The target was phosphopantetheine-binding protein.

Target sequence: MNSPWDPRFEALMRAALRLLEPDEPLLPDLPTTDYGLDSLAMVELLLGIEETYGIWIPDDVVEPGLFATPEMLWNTVAELCGSDSSSMT

Starting minibinder sequence: PLPEEVSLEEALALLKKYTDYFMAPPFEDLYLELAKLNYNIEAFKELAEILKYHVERTDDPAIKMQYRITKVFLKSAKKEKKEVKEAIKENQ

In silico complex, binder last:
Amino acid sequence: MNSPWDPRFEALMRAALRLLEPDEPLLPDLPTTDYGLDSLAMVELLLGIEETYGIWIPDDVVEPGLFATPEMLWNTVAELCGSDSSSMT
Amino acid sequence: PLPEEVSLEEALALLKKYTDYFMAPPFEDLYLELAKLNYNIEAFKELAEILKYHVERTDDPAIKMQYRITKVFLKSAKKEKKEVKEAIKENQ
């Protein structure tokens, strides 16, 4: 239980990071651009996340920095999925 | 070229090209970085018009996502340009 995310997010990230070896750990602070994340992968990753988690990621959240590391993206996904207290929509 | 003259495949290639240049490390020379950001802004404006045309005429979620990303990167490039211009003026 070393990852902050579930296996579905792990699979989505690994599909987007083509240079990450299957036996290499997906570290939370891994620099995604060094592992092959490009604009096409960003599109597919966001679509996969919205479909998998049934969420809509607001445009003002989709900044280039969002994709810098897996934990940056996961923190946003988790917040959108699990936010049910006092949240304004 | 008119937005309808640019195919969806060509638009995807433009997104990759423009994003790769935008995401490259910033220049240390602020004047060069300003020139890069001016290019990024015009490139993303062009792409946004192309993608807007296609989004209005298709239900393809991939095209919609490409359009969203283009608009976000355009906004980000504009913000970074303001910051670089301020940094240049502080050196006067």

Every structure and binding outcome described here was predicted from a modelled interface, and none was measured.

## Variant 1: Leu12Gln and Arg68Asp

Leu12Gln replaced a helix 1 residue that rested on target Leu40. Arg68Asp, in helix 3, removed salt bridges to target Glu50 and Asp59, packing against Trp56 and a hydrogen bond to the Ile57 backbone. Together they lowered predicted binding relative to the starting design, which remained the incumbent. No reliable pose emerged. An aspartate facing two carboxylates was probably unfavorable, but the two effects could not be separated.

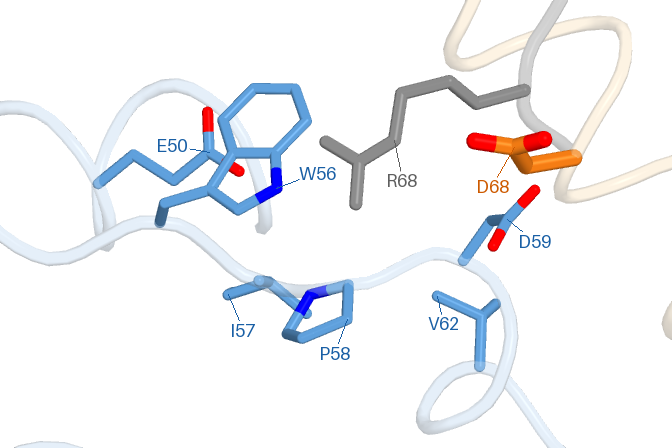
Arg68Asp, with the old side chain in gray, the new one in orange, and target residues including Glu50, Trp56 and Asp59 in blue. Each close-up shows one of several predicted models, with close polar atoms joined by dashes; the text follows the consensus of the predictions, so the two can differ.

## Variant 2: Arg68Phe

Arg68Phe put an aromatic ring where arginine had bridged target Glu50 and Asp59 and lain against Trp56. This variant was predicted to be a weaker binder than the incumbent, and its placement was uncertain. A ring might pack against tryptophan, but it cannot form salt bridges, whose loss probably mattered more.

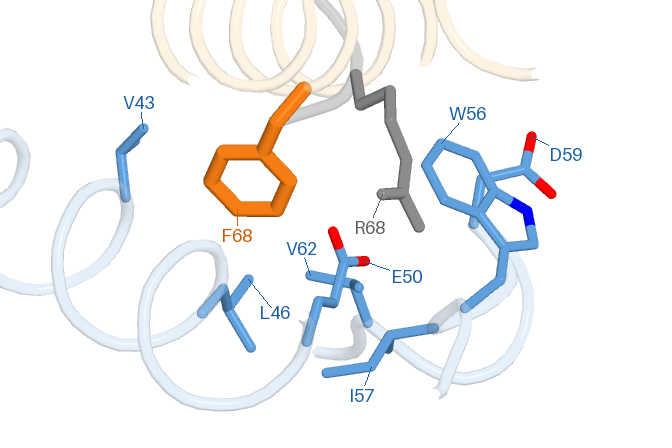
Arg68Phe beside target Glu50, Trp56, Ile57 and Asp59.

## Variant 3: Ile69Trp

Ile69Trp enlarged a helix 3 side chain that sat against target Val43 and Leu46. The computed verdict was an impaired binder. The new contacts could not be assigned with confidence, although the bulky indole plausibly needed more room than this hydrophobic patch on the target helix allowed.

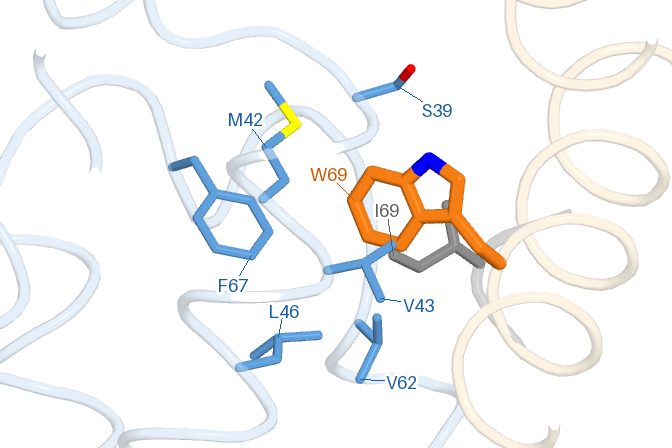
Ile69Trp with target Met42, Val43, Leu46 and Val62.

## Variant 4: Pro61Leu and Gln66Ile

Pro61Leu and Gln66Ile altered helix 3, where the proline grazed target Leu47 and the glutamine lay against target Val43. Predicted binding fell below that of the incumbent. Although both replacements would seem to suit such nonpolar neighbors, the model gave no dependable arrangement, and the loss could be neither explained nor assigned to one mutation.

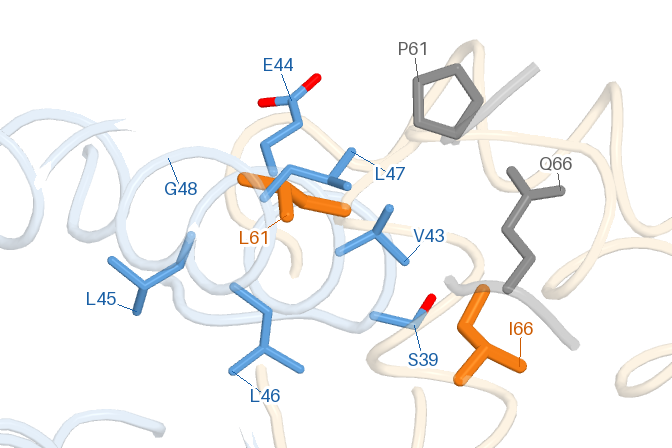
Pro61Leu and Gln66Ile, superimposed on the incumbent's pose, near target Val43 and Leu47.

## Variant 5: Leu15Phe

Leu15Phe changed a helix 1 residue that only brushed target Ser39 and Val43. The variant was predicted to bind more strongly and became the incumbent.

Phe15 packed against target Ser39, Leu40 and Val43, suggesting that the larger ring filled space that leucine had left open. Elsewhere, binder Asp20 gained hydrogen bonds to target Ser39, including its backbone, while binder Leu12 lost its contact with target Leu40.

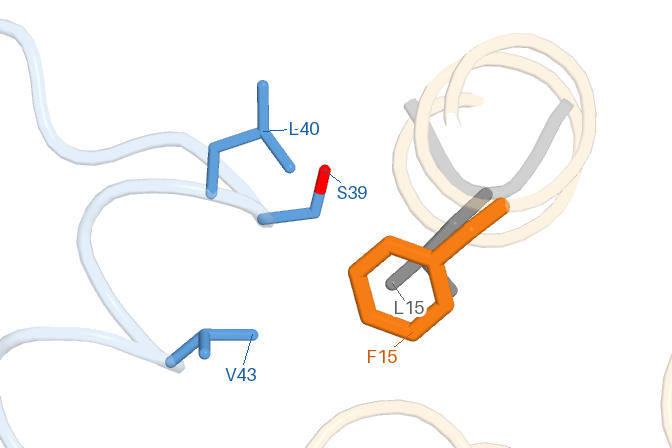
Leu15Phe with target Ser39, Leu40 and Val43.

## Variant 6: Val72Ala

Val72Ala shortened a helix 3 side chain that touched target Asp59 and Val62. The prediction was an improved binder, and the mutation was carried forward with Leu15Phe.

Ala72 retained the Val62 contact alone, and binder Phe73 gained packing against target Glu63. In helix 1, Lys16 and Thr19 ceased to pack against target Leu40 and Ser39, respectively. Removing a branched, nonpolar group from beside the charged Asp59 may have let helix 3 settle more comfortably.

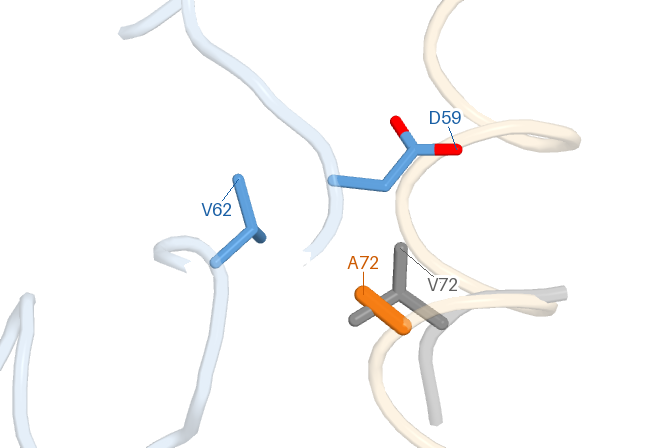
Val72Ala with target Asp59 and Val62.

## Variant 7: Met65Tyr

Met65Tyr replaced the helix 3 methionine that spanned target Val43, Leu46 and Leu47. Predicted binding dropped sharply relative to the incumbent. Tyr65 kept only the Leu47 contact. A flexible methionine could presumably follow the contours of this aliphatic patch in a way that a rigid ring with a polar tip could not.

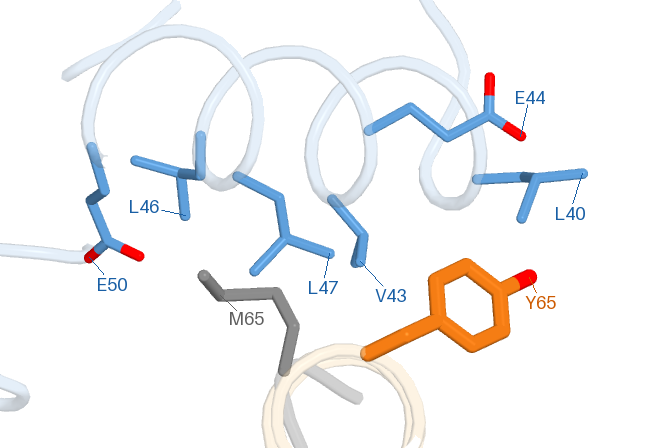
Met65Tyr with target Val43, Leu46 and Leu47.

## Variant 8: Arg68Asp

Arg68Asp was next made alone, removing the arginine that engaged target Glu50, Trp56, Ile57 and Asp59. As a variant of the incumbent, it was expected to be a weaker binder. Asp68 made only marginal contact with Asp59. This isolated the cost of the mutation, which likely arose from both shorter reach and a negative charge facing an acidic surface.

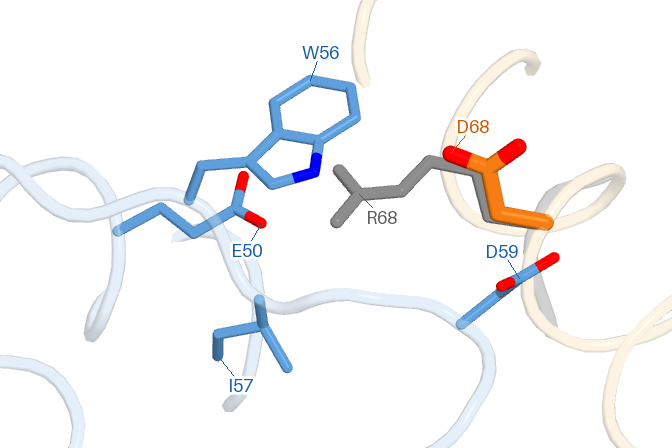
Arg68Asp with target Glu50, Trp56, Ile57 and Asp59.

## Variant 9: Phe73Val

Phe73Val removed a helix 3 ring that contacted target Met42, Val62, Glu63 and Pro64. The modelled verdict was a severely impaired binder. Val73 made no lasting contact with the target, and renewed packing of binder Thr19 against target Ser39 did not compensate. Valine was apparently too short to reach the surface that the ring had covered.

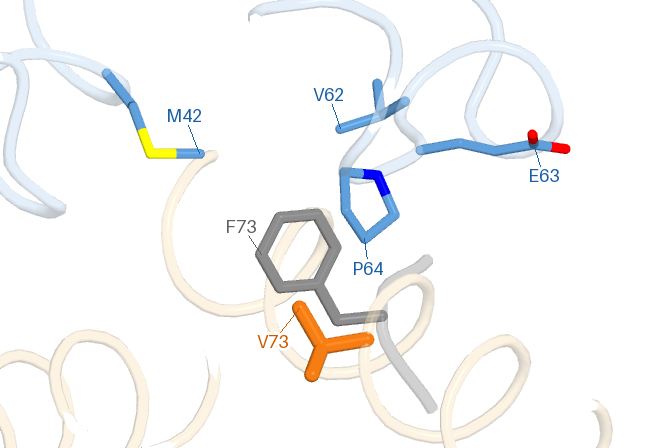
Phe73Val with target Met42, Val62, Glu63 and Pro64.

## Variant 10: Ala72Gly

Ala72Gly deleted the methyl group that rested on target Val62. Predicted binding was essentially unchanged, and the incumbent kept its alanine. Gly72 only skimmed target Asp59 and Val62, while binder Ile69 gained contact with Val62 and binder Thr19 with target Ser39. These additions may have offset the small loss of packing.

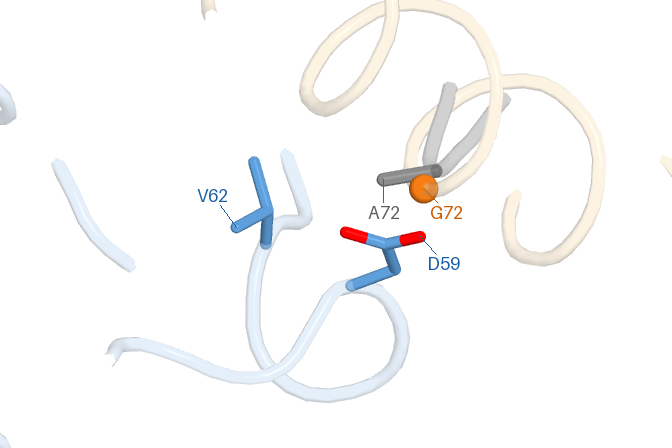
Ala72Gly with target Asp59 and Val62.

## Variant 11: Arg68Tyr

Arg68Tyr substituted a phenol for the group that paired with target Glu50 and Asp59 and also contacted Trp56 and the Ile57 backbone. The variant was predicted to be a far weaker binder than the incumbent, and it could not be positioned reliably. Aromatic surface and a hydrogen bond donor seemed inadequate substitutes for a positive charge.

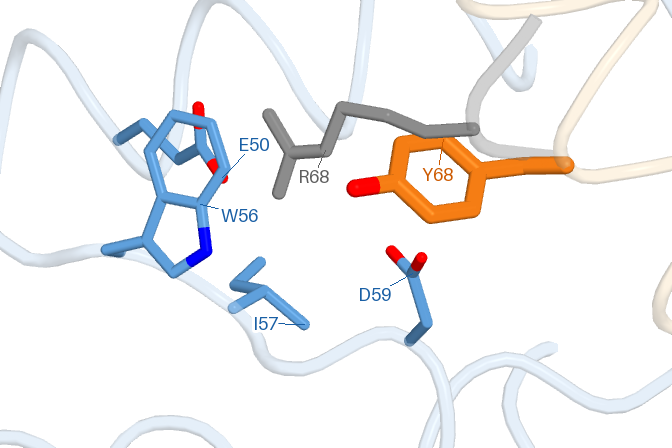
Arg68Tyr, overlaid on the incumbent's pose, with target Glu50, Trp56, Ile57 and Asp59.

## Variant 12: Ala77Val

Ala77Val altered a helix 3 residue that had no persistent contact with the target. The computed result was a greatly impaired binder. Val77 also lacked such contact, so the interface did not explain the loss. Valine favors helices less than alanine does, and it may have disturbed the binder's own structure.

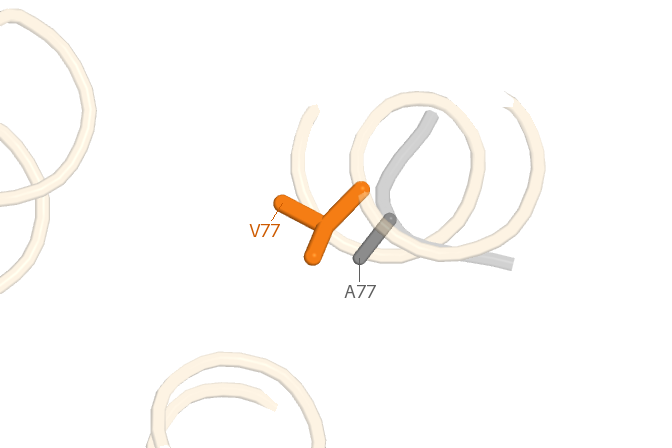
Ala77Val, with no target residue near enough to be drawn.

## Variant 13: Lys79Leu

Lys79Leu replaced a helix 3 lysine that lightly touched target Glu63. Predicted binding fell far below that of the incumbent, and no trustworthy pose was obtained. Lost attraction to the glutamate may have contributed, but so slight a contact did not readily account for so large an effect.

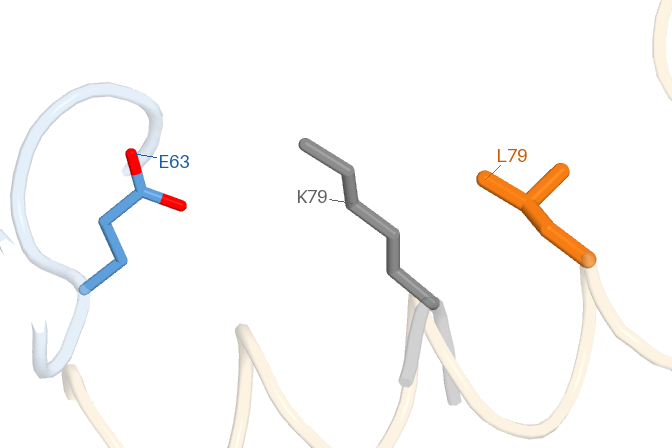
Lys79Leu, superimposed on the incumbent's pose, near target Glu63.

## Variant 14: Phe22Leu and Ala72Asn

Phe22Leu changed a helix 1 ring lying against target Pro64, and Ala72Asn enlarged the residue touching target Val62. This variant was expected to bind much more weakly than the incumbent.

Leu22 still met Pro64, Asn72 contacted target Asp59 as well as Val62, and binder Thr19 regained packing against target Ser39. Renewed crowding near Asp59 and the loss of aromatic packing on proline were both plausible causes, but neither was isolated.

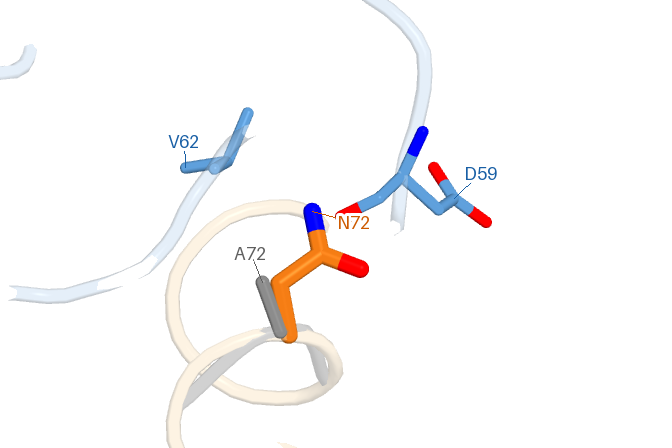
Ala72Asn with target Asp59 and Val62.

## Variant 15: Ile69Val and Ala72Lys

Ile69Val trimmed the side chain on target Val43 and Leu46, while Ala72Lys lengthened the one on target Val62. The predicted verdict was a heavily impaired binder.

Val69 only grazed target Leu46 and Val62. Lys72 lay against target Asp59, Asp60 and Val62 without forming a salt bridge, and binder Lys16 and Thr19 recovered packing on target Leu40 and Ser39. Thinner hydrophobic contact at position 69, excess bulk at position 72, or both could have been responsible.

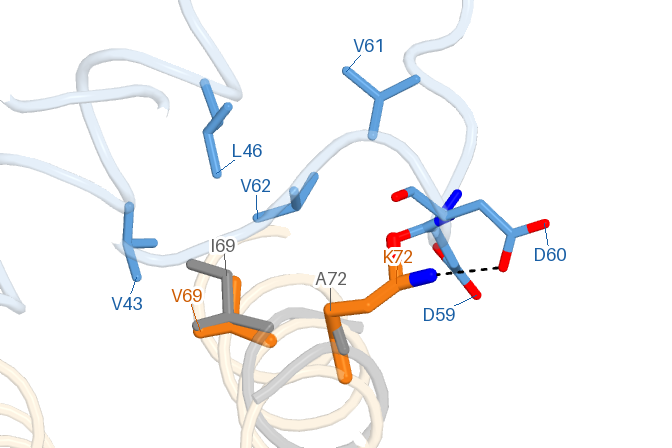
Ile69Val and Ala72Lys with target Val43, Leu46, Asp59, Asp60 and Val62.

## Variant 16: Leu12Thr and Asp20Thr

Leu12Thr and Asp20Thr both lay in helix 1, where the leucine no longer touched the target consistently and the aspartate by then only brushed target Ser39. The pair raised predicted binding, and both entered the incumbent.

Thr12 packed against target Leu40, Thr20 made no sustained contact, and binder Pro61 gained packing against target Leu47. The added packing may have helped, as may the removal of a negative charge near an acidic target, but neither mutation could be credited alone.

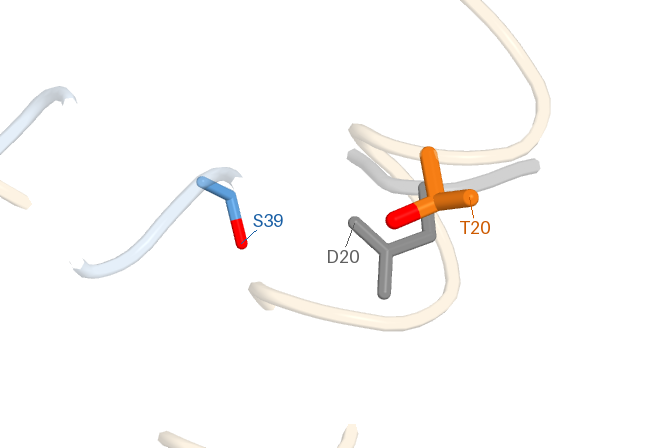
Asp20Thr near target Ser39.

## Variant 17: Thr19Gln and Phe73Met

Thr19Gln lengthened a residue hydrogen bonded to target Ser39, and Phe73Met replaced the ring on target Val62, Glu63 and Pro64. The variant was predicted to be a weaker binder than the incumbent and was not retained.

Gln19 kept the hydrogen bond and added packing against Ser39, whereas Met73 had no stable contact. Binder Lys16 traded its salt bridge to target Asp38 for packing on Ser39 and Leu40, binder Phe22 reached target Val62, and binder Met23 lost target Pro64. Loss of the ring was a likely contributor, as with Phe73Val, although a cost from Thr19Gln could not be excluded.

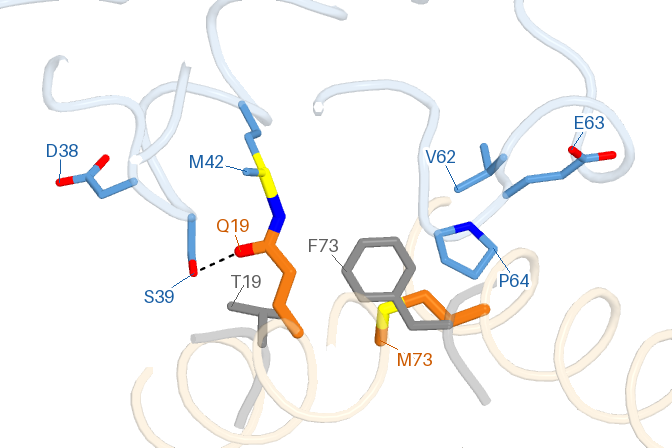
Thr19Gln and Phe73Met with target Asp38, Ser39, Val62, Glu63 and Pro64.

## The final design and the target's preferences

The best design carried Leu12Thr, Leu15Phe, Asp20Thr and Val72Ala. It was predicted to bind far better than the starting design, and its interface was modelled with confidence.

Final sequence: PLPEEVSLEEATALFKKYTTYFMAPPFEDLYLELAKLNYNIEAFKELAEILKYHVERTDDPAIKMQYRITKAFLKSAKKEKKEVKEAIKENQ

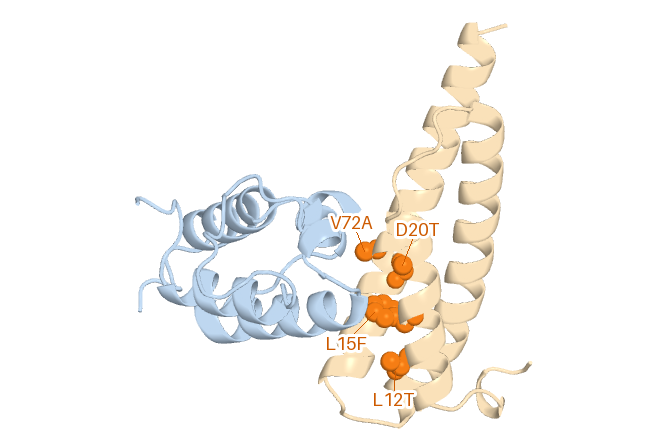
The whole final complex, with the target in pale blue, the binder in pale orange and the side chains that differ from the start as orange spheres.

In binder helix 3, the predictions favored flexible Met65 and aliphatic Ile69 against the target's hydrophobic patch of Val43, Leu46 and Leu47. They also favored a long, positive Arg68 reaching target Glu50 and Asp59, a small alanine or glycine at position 72, and an aromatic Phe73 over target Val62 to Pro64.

In helix 1, they favored a ring at position 15 against target Ser39, Leu40 and Val43, together with the threonine pair at positions 12 and 20. Binder Lys16 and Thr19 supplied polar contacts to target Asp38 and Ser39, and binder Phe22 and Met23 covered target Pro64, although none of these four was varied alone.

The predictions disfavored acidic or aromatic residues at binder position 68, bulky rings at 65 and 69, and loss of the ring at 73. Larger residues at 72 also fared worse, though only valine was compared in isolation. Ala77 and Lys79 were best retained despite making little or no contact with the target.